Side chains at the interface of a minibinder and the protease Prp

The starting design is a helical minibinder of 91 residues that lays its third and fourth helices against a largely helical surface of its target, the ribosomal processing cysteine protease Prp from the Terrabacteria group. Every structure and every verdict here comes from computation, not from measurement.

Target sequence: MIKVRVTKENDLVLGVKLLGHAMYANRGKDIVCSAASSIVTTTINGILSLNEEGLSYEVTKDGLTISNISSDLTIQKLINNMISLLKELEESYPANVEVK

Starting design: ARSYLKILEKFVKLMLQNKSEKKALKAFKKLLKKNGVSAEYIKAFGFPAKAVLKFFETVSDNLSPEKSKKIKINLANFLIAHLEKILEDEA

The predicted pose of the binder on its target:
């Protein structure tokens, strides 16, 4: 199961954590994990293309952490879009994805 | 023996040309189906495709056309490389 945790303060997304085998876990056997990874890495790459200081991220064996997310309205809109798509993925695969 | 590169090149063109998220996504799924991608993978990869299309819309609404085009191309190329790797592992 992929667990997504969102940290917010004053309507701003401060951080997003993905836990489980989300980023580099069991490839090829878990298309849901691959889809979640694709949503997140695409969003990270896109935001950093806009502003190389738009967020920070760290990949560990346990998952991925996104931090230092810019308060810029465009970047916030993109990170919220990522969260919304992860929630849509949860709706389609509730046994595999949990978004809180 | 297969040409995922052709599929992905066509997808990039659709993403750069399309004004409608629905049309672009539908065309992408049709292209994958036509090239033998399983229904299970087509459903799952609809989500990253939606992420890219929504990103394109957001960037177009908030940046100059020249800046938007540059970022869209960079992201499209990244997605192509990422999906190609995943589809290779499936095959």

Along binder helix 3, E40, Y41 and A44 gather around target I31, and F47 lies against target I39, E88 and L89. Binder K50 forms a salt bridge with target E88, and binder F55 rests on target G46, L50 and L78. Helix 4 runs back alongside, placing F78 on target T41, T42 and N45, and H82 on target S38. Each new design is made from, and compared with, the best one so far, which we call the working design.

We begin with D89→M, near the end of binder helix 4. The model suggests that this substitution leaves affinity higher than before. The aspartate has no lasting contact with the target, whereas the methionine lies against target G28, K29 and S34 and makes a backbone hydrogen bond with K29. A longer, uncharged side chain probably settles onto this patch more easily than a carboxylate, which prefers water. M89 enters the working design.

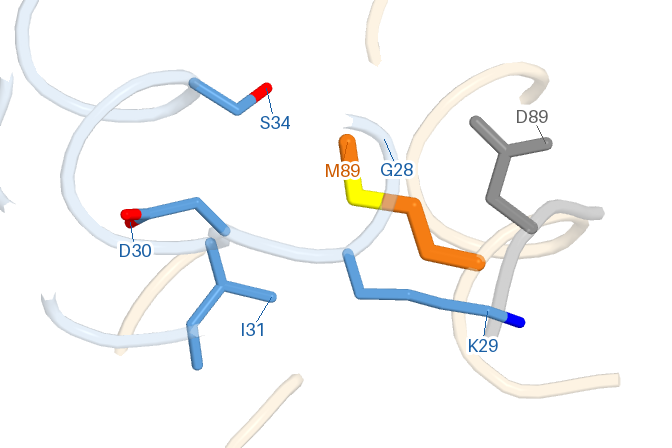
Binder D89→M, with the old side chain in gray, the new one in orange, and target G28, K29, D30, I31 and S34 in blue. Each close-up shows one of several predicted models, with close polar atoms joined by dashes; the discussion ignores those that don't recur across predictions.

The next design combines E40→M, A44→S and E88→K. Modeling suggests that, with these substitutions, the binder loses affinity. Binder positions 40 and 44 still touch target I31, but the methionine gives up the glutamate's hydrogen bond and packing with target Y24. Binder position 88 has no settled partner in either form. The lost bond, or a polar serine beside a hydrophobic isoleucine, could be responsible. The working design stays.

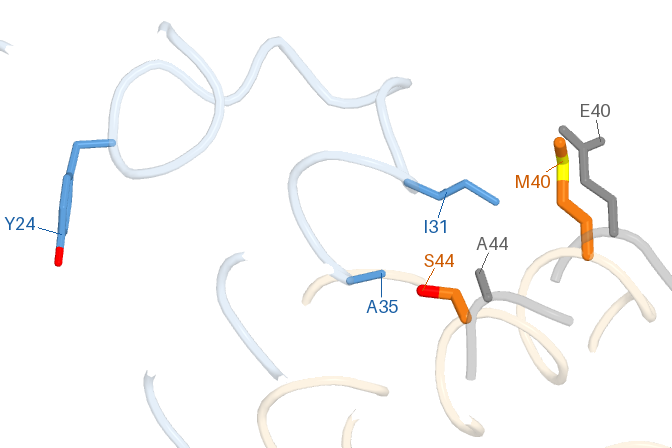
Binder E40→M and A44→S, with target Y24, I31 and A35.

If F47→M is applied to binder helix 3, binding is predicted to go down sharply. The phenylalanine spans target I39, E88 and L89; with methionine, the binder can no longer be placed reliably, so there are no new contacts to interpret. Both residues are hydrophobic, which suggests that the site needs the breadth and rigidity of the ring as well. F47 is kept.

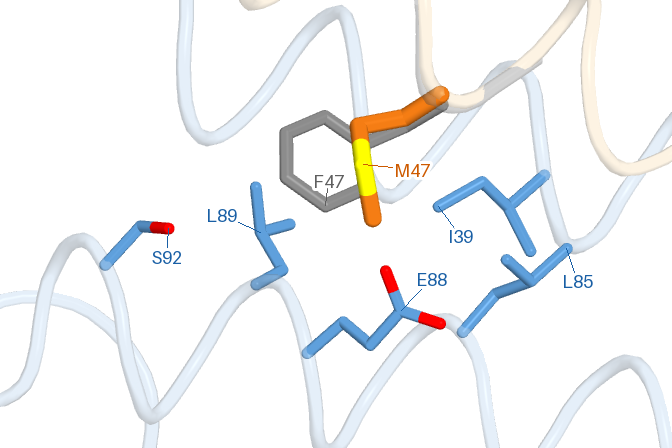
Binder F47→M, with target I39, L85, E88, L89 and S92.

With the working design as the baseline, the helix 3 pair K50→I and V59→Q greatly lowers predicted affinity. Beforehand, binder K50 leans on target L85 and pairs with target E88, while binder V59 touches target L50. Afterward, the arrangement of the complex is uncertain. Isoleucine cannot form the salt bridge, and glutamine brings a polar amide to a leucine, so either could do the harm. Neither is retained.

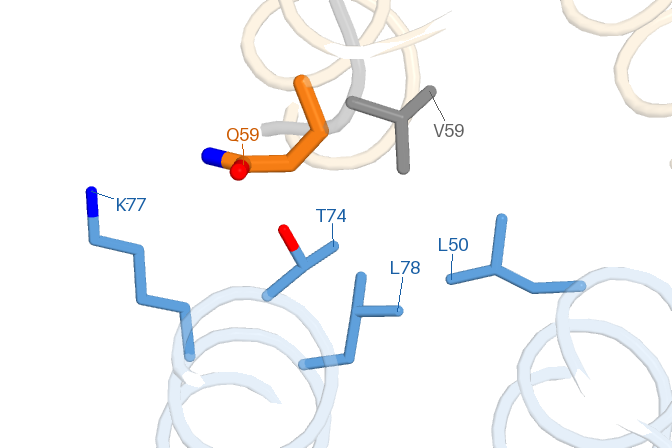
Binder V59→Q, with target L50, T74, K77 and L78.

As a result of F55→L, F78→W and K85→E, computed affinity decreases. Binder L55 keeps target L78 and finds T42, but no longer covers target G46 and L50. The tryptophan meets the same target T41 and T42 as its predecessor. Binder E85 gains a salt bridge with target R27, while binder E40 loses target Y24 and binder M89 stops packing against target K29. A new salt bridge evidently need not outweigh losses elsewhere, and the set is dropped.

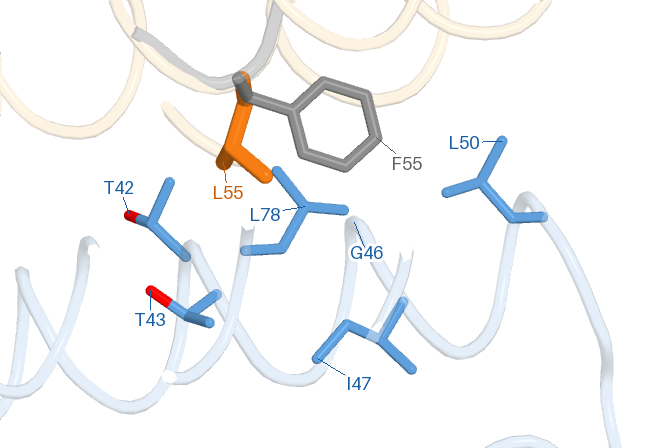
Binder F55→L, with target T42, T43, G46, I47, L50 and L78.

For A44→I together with F78→V, the predicted effect on binding is favorable. On helix 3, the alanine reaches only target I31, whereas isoleucine extends to target V32 and Y93 too. On helix 4, valine exchanges the ring's contacts with target T41 and T42 for N45. Better filling of the hydrophobic patch around binder position 44 is a plausible cause, although the valine may contribute. Both join the working design.

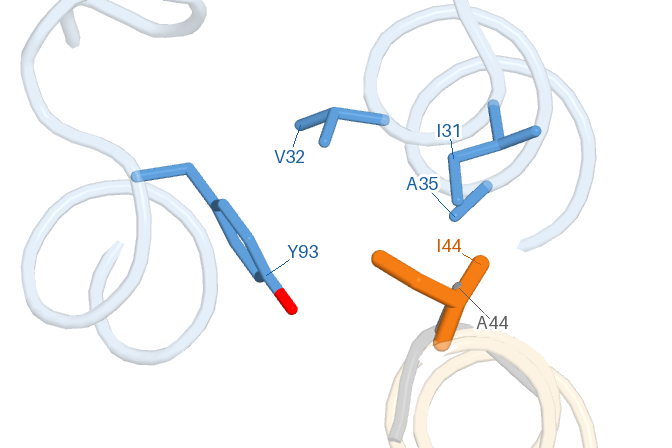
Binder A44→I, with target I31, V32, A35 and Y93.

Now take Y41→F, A51→S and K67→R. The model suggests that they leave affinity lower than before. Binder F41 stays on target I31, the serine hydrogen bonds to target T42 and T43, and the arginine bonds to the backbone of target L50. However, binder E40 slips off target I31, binder H82 loses a hydrogen bond to target S34, and binder K54 approaches the like charge of target K77. These shifts may outweigh the new bonds. The working design is unchanged.

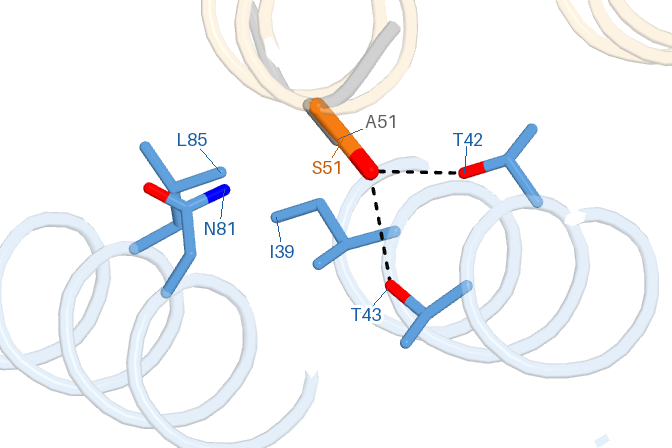
Binder A51→S, with target I39, T42, T43, N81 and L85.

Modeling suggests that, upon H82→E in helix 4, the binder gains affinity. In the working design, the histidine hydrogen bonds to target S34 and touches S34 and S38. Glutamate bonds to target S38 instead and lies along S38 and T41. A flexible carboxylate is a good acceptor for hydroxyl groups, which may explain its fit to this serine- and threonine-rich stretch. The gain comes even though binder K54 again nears target K77. E82 is carried forward.

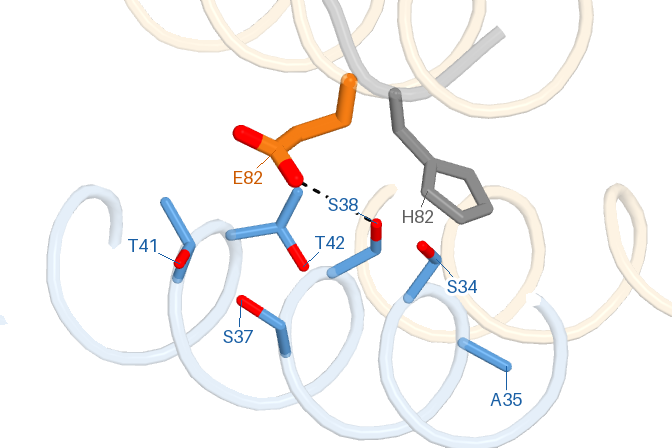
Binder H82→E, with target S34, A35, S37, S38, T41 and T42.

If K43→E, A51→L and F55→V are applied to binder helix 3, binding is expected to fall steeply. Position 43 only grazes the target before and after. Leucine presses against target I39, T42, N81 and L85, which the alanine merely brushes, and valine keeps target L78 but abandons G46 and L50. Binder F47 also loses target I39, and binder P48 loses target S38. Shrinking residue 55 is a suspect once more, though the enlarged residue 51 may also shift the helix. None of these is kept.

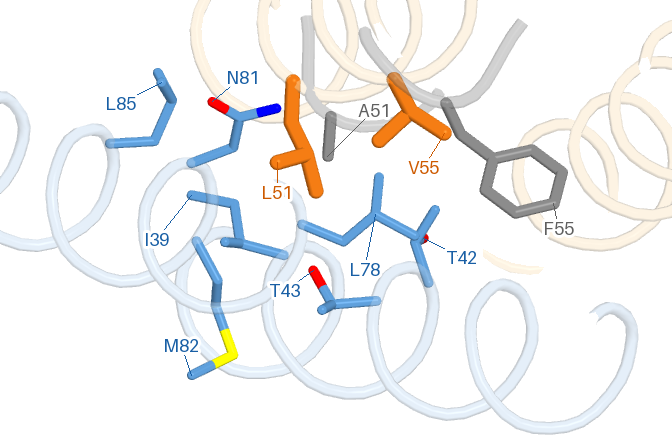
Binder A51→L and F55→V, with target I39, T42, T43, L78, N81, M82 and L85.

Against the working design, A51→S alone keeps predicted affinity near baseline. Where alanine makes only glancing contact, serine again hydrogen bonds to target T42 and T43. A hydroxyl must give up bonds to water to make bonds in an interface, and here the exchange seems roughly even. The working design retains alanine.

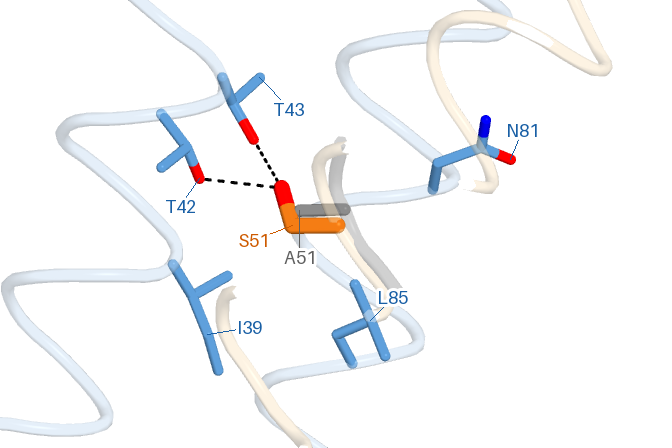
Binder A51→S among target I39, T42, T43, N81 and L85.

As a result of K43→G and F47→Y, modeled affinity decreases. The tyrosine preserves the ring's contacts with target I39, E88 and L89 and adds a hydrogen bond to target S92, while glycine loses the lysine's light touch on target S92 and Y93. These contacts do not readily explain the decline. Glycine may loosen helix 3, or the hydroxyl may be costly to bury. Both substitutions are set aside.

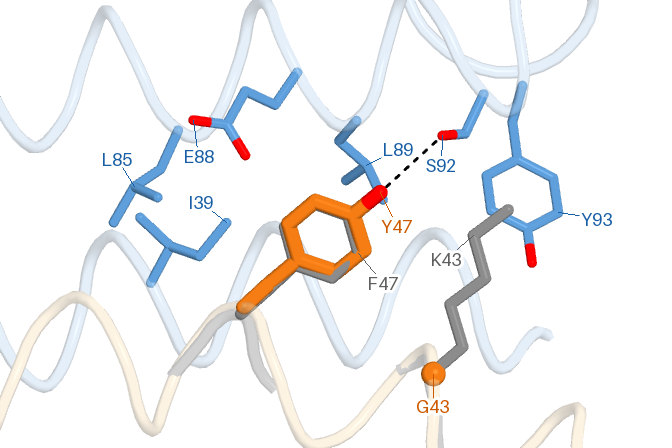
Binder F47→Y and K43→G, with target I39, L85, E88, L89, S92 and Y93.

For L14→S, the predicted effect is about neutral. This position lies in binder helix 1, and neither leucine nor serine engages the target, which probably explains why so large a change in chemistry matters little. L14 stays.

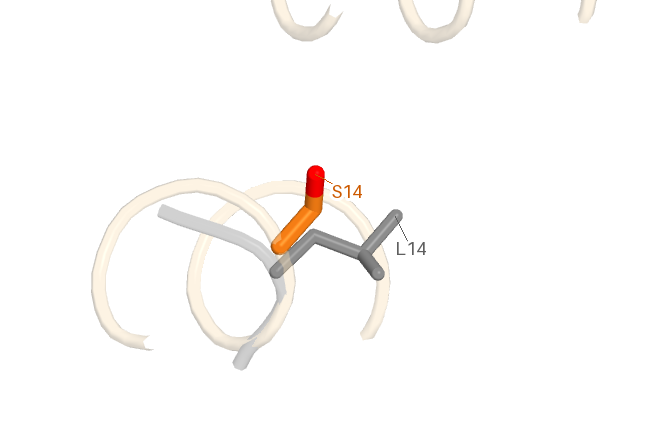
Binder L14→S, with no target residue near enough to be drawn.

Consider next A24→V, T58→I and A91→N. The model suggests that they leave affinity higher than before. Binder positions 24, in helix 2, and 91, at the chain's end, make no sustained target contact in either form. On helix 3, T58 touches only target L78, whereas isoleucine reaches target K77 and N81 as well. Nearby, binder A51 settles against target I39 and L85 and gains a backbone hydrogen bond with target N81. The larger nonpolar residue at 58 is the likeliest cause, but it is not tested alone. All three pass into the working design.

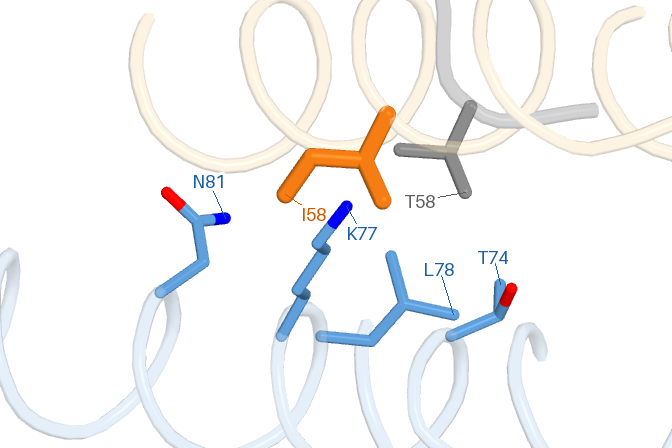
Binder T58→I, with target T74, K77, L78 and N81.

Modeling suggests that, upon N74→H in helix 4, the binder retains about the same affinity. Asparagine and histidine both just skim target N45 and S49, so there appears to be little to gain or lose. The substitution is not adopted.

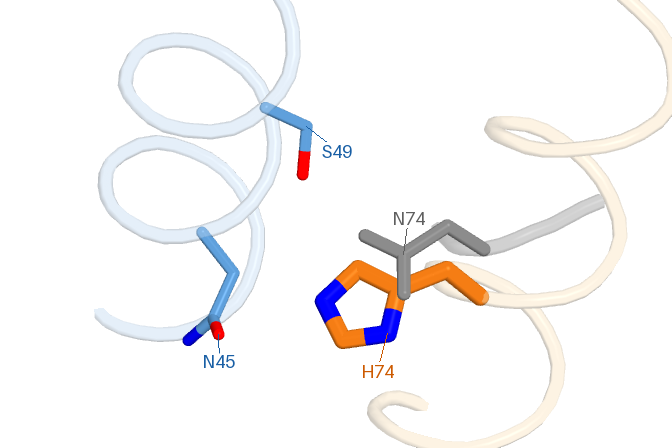
Binder N74→H, with target N45 and S49.

If A51→S, I71→V and N74→H are applied together, binding is predicted to stay roughly flat. Serine reproduces the alanine's packing with target I39 and L85 and its backbone bond with target N81. Valine still reaches target L50, and histidine remains at the margin. With the contacts essentially preserved, the working design stands.

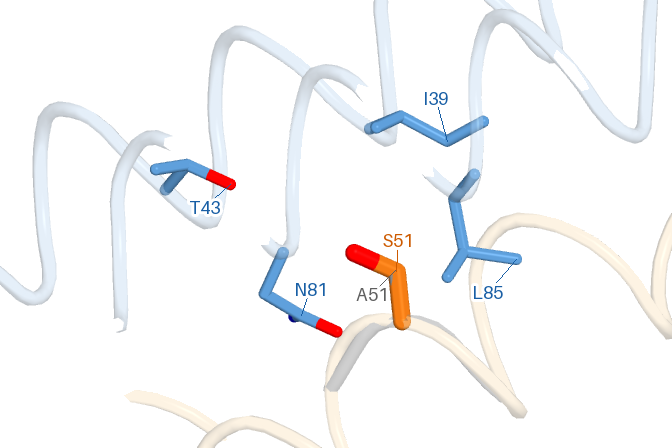
Binder A51→S, with target I39, T43, N81 and L85.

Relative to the working design, A51→M keeps computed affinity close to baseline. Methionine retains the alanine's partners and adds target T42, but binder P48, V52 and F55 lose contact with target S38, T42 and I47, respectively. The site seems able to admit a long, flexible side chain, at a cost to its neighbors that cancels the benefit. A51 remains.

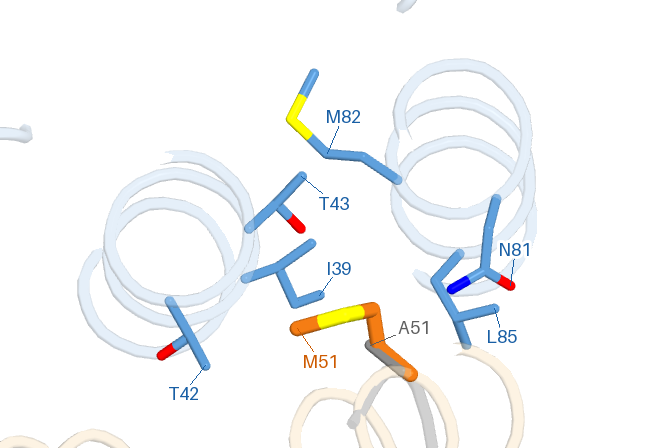
Binder A51→M, with target I39, T42, T43, N81, M82 and L85.

As a result of K54→A and L79→H, predicted affinity decreases greatly. Binder position 54, in helix 3, has only faint contacts either way. In helix 4, L79 rests on target T42, whereas histidine scarcely reaches target S38 and T42. Binder L75 also leaves target G46, and binder E40 leaves target I31. A polar ring in place of leucine may disturb the seating of helix 4, although a contribution from the lost lysine cannot be excluded. The pair is discarded.

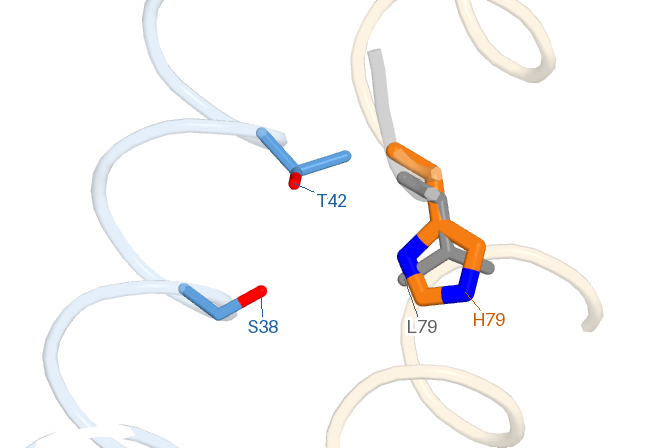
Binder L79→H, with target S38 and T42.

The best design overall carries A24→V, A44→I, T58→I, F78→V, H82→E, D89→M and A91→N. It is predicted to bind far better than the starting design, and its interface is modeled with confidence.

Final design: ARSYLKILEKFVKLMLQNKSEKKVLKAFKKLLKKNGVSAEYIKIFGFPAKAVLKFFEIVSDNLSPEKSKKIKINLANVLIAELEKILEMEN

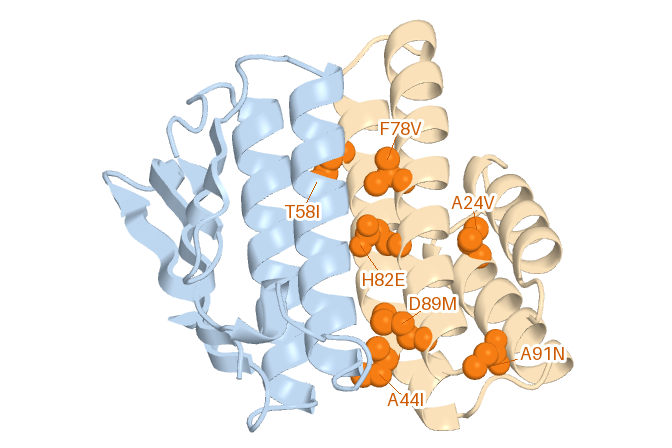
The final complex, with the target in pale blue, the binder in pale orange, and side chains that differ from the start as orange spheres.

For this target, the predictions favor a hydrophobic stripe along binder helix 3. The clearest requirement is phenylalanine at 47, against target E88, L89 and Y93. Evidence from combined substitutions also supports isoleucine at 44 for target I31, V32 and Y93, phenylalanine at 55 over target G46 and L78, and isoleucine at 58 beside target K77, L78 and N81. On similar evidence, it is safest to keep binder K50 paired with target E88, and binder V59 nonpolar.

On helix 4, the predictions favor glutamate at 82, facing target S38 and T41, and methionine at 89. Each helps on its own, though the methionine's contacts do not persist in the final model. Less directly, they support valine at 78 and leucine at 79 against target T42. Binder position 51 accepts alanine, serine or methionine about equally. The predictions argue against shrinking the aromatic residues at 47 and 55, putting polar groups at 44, 59 or 79, and counting on an added hydrogen bond or salt bridge to make up for lost packing.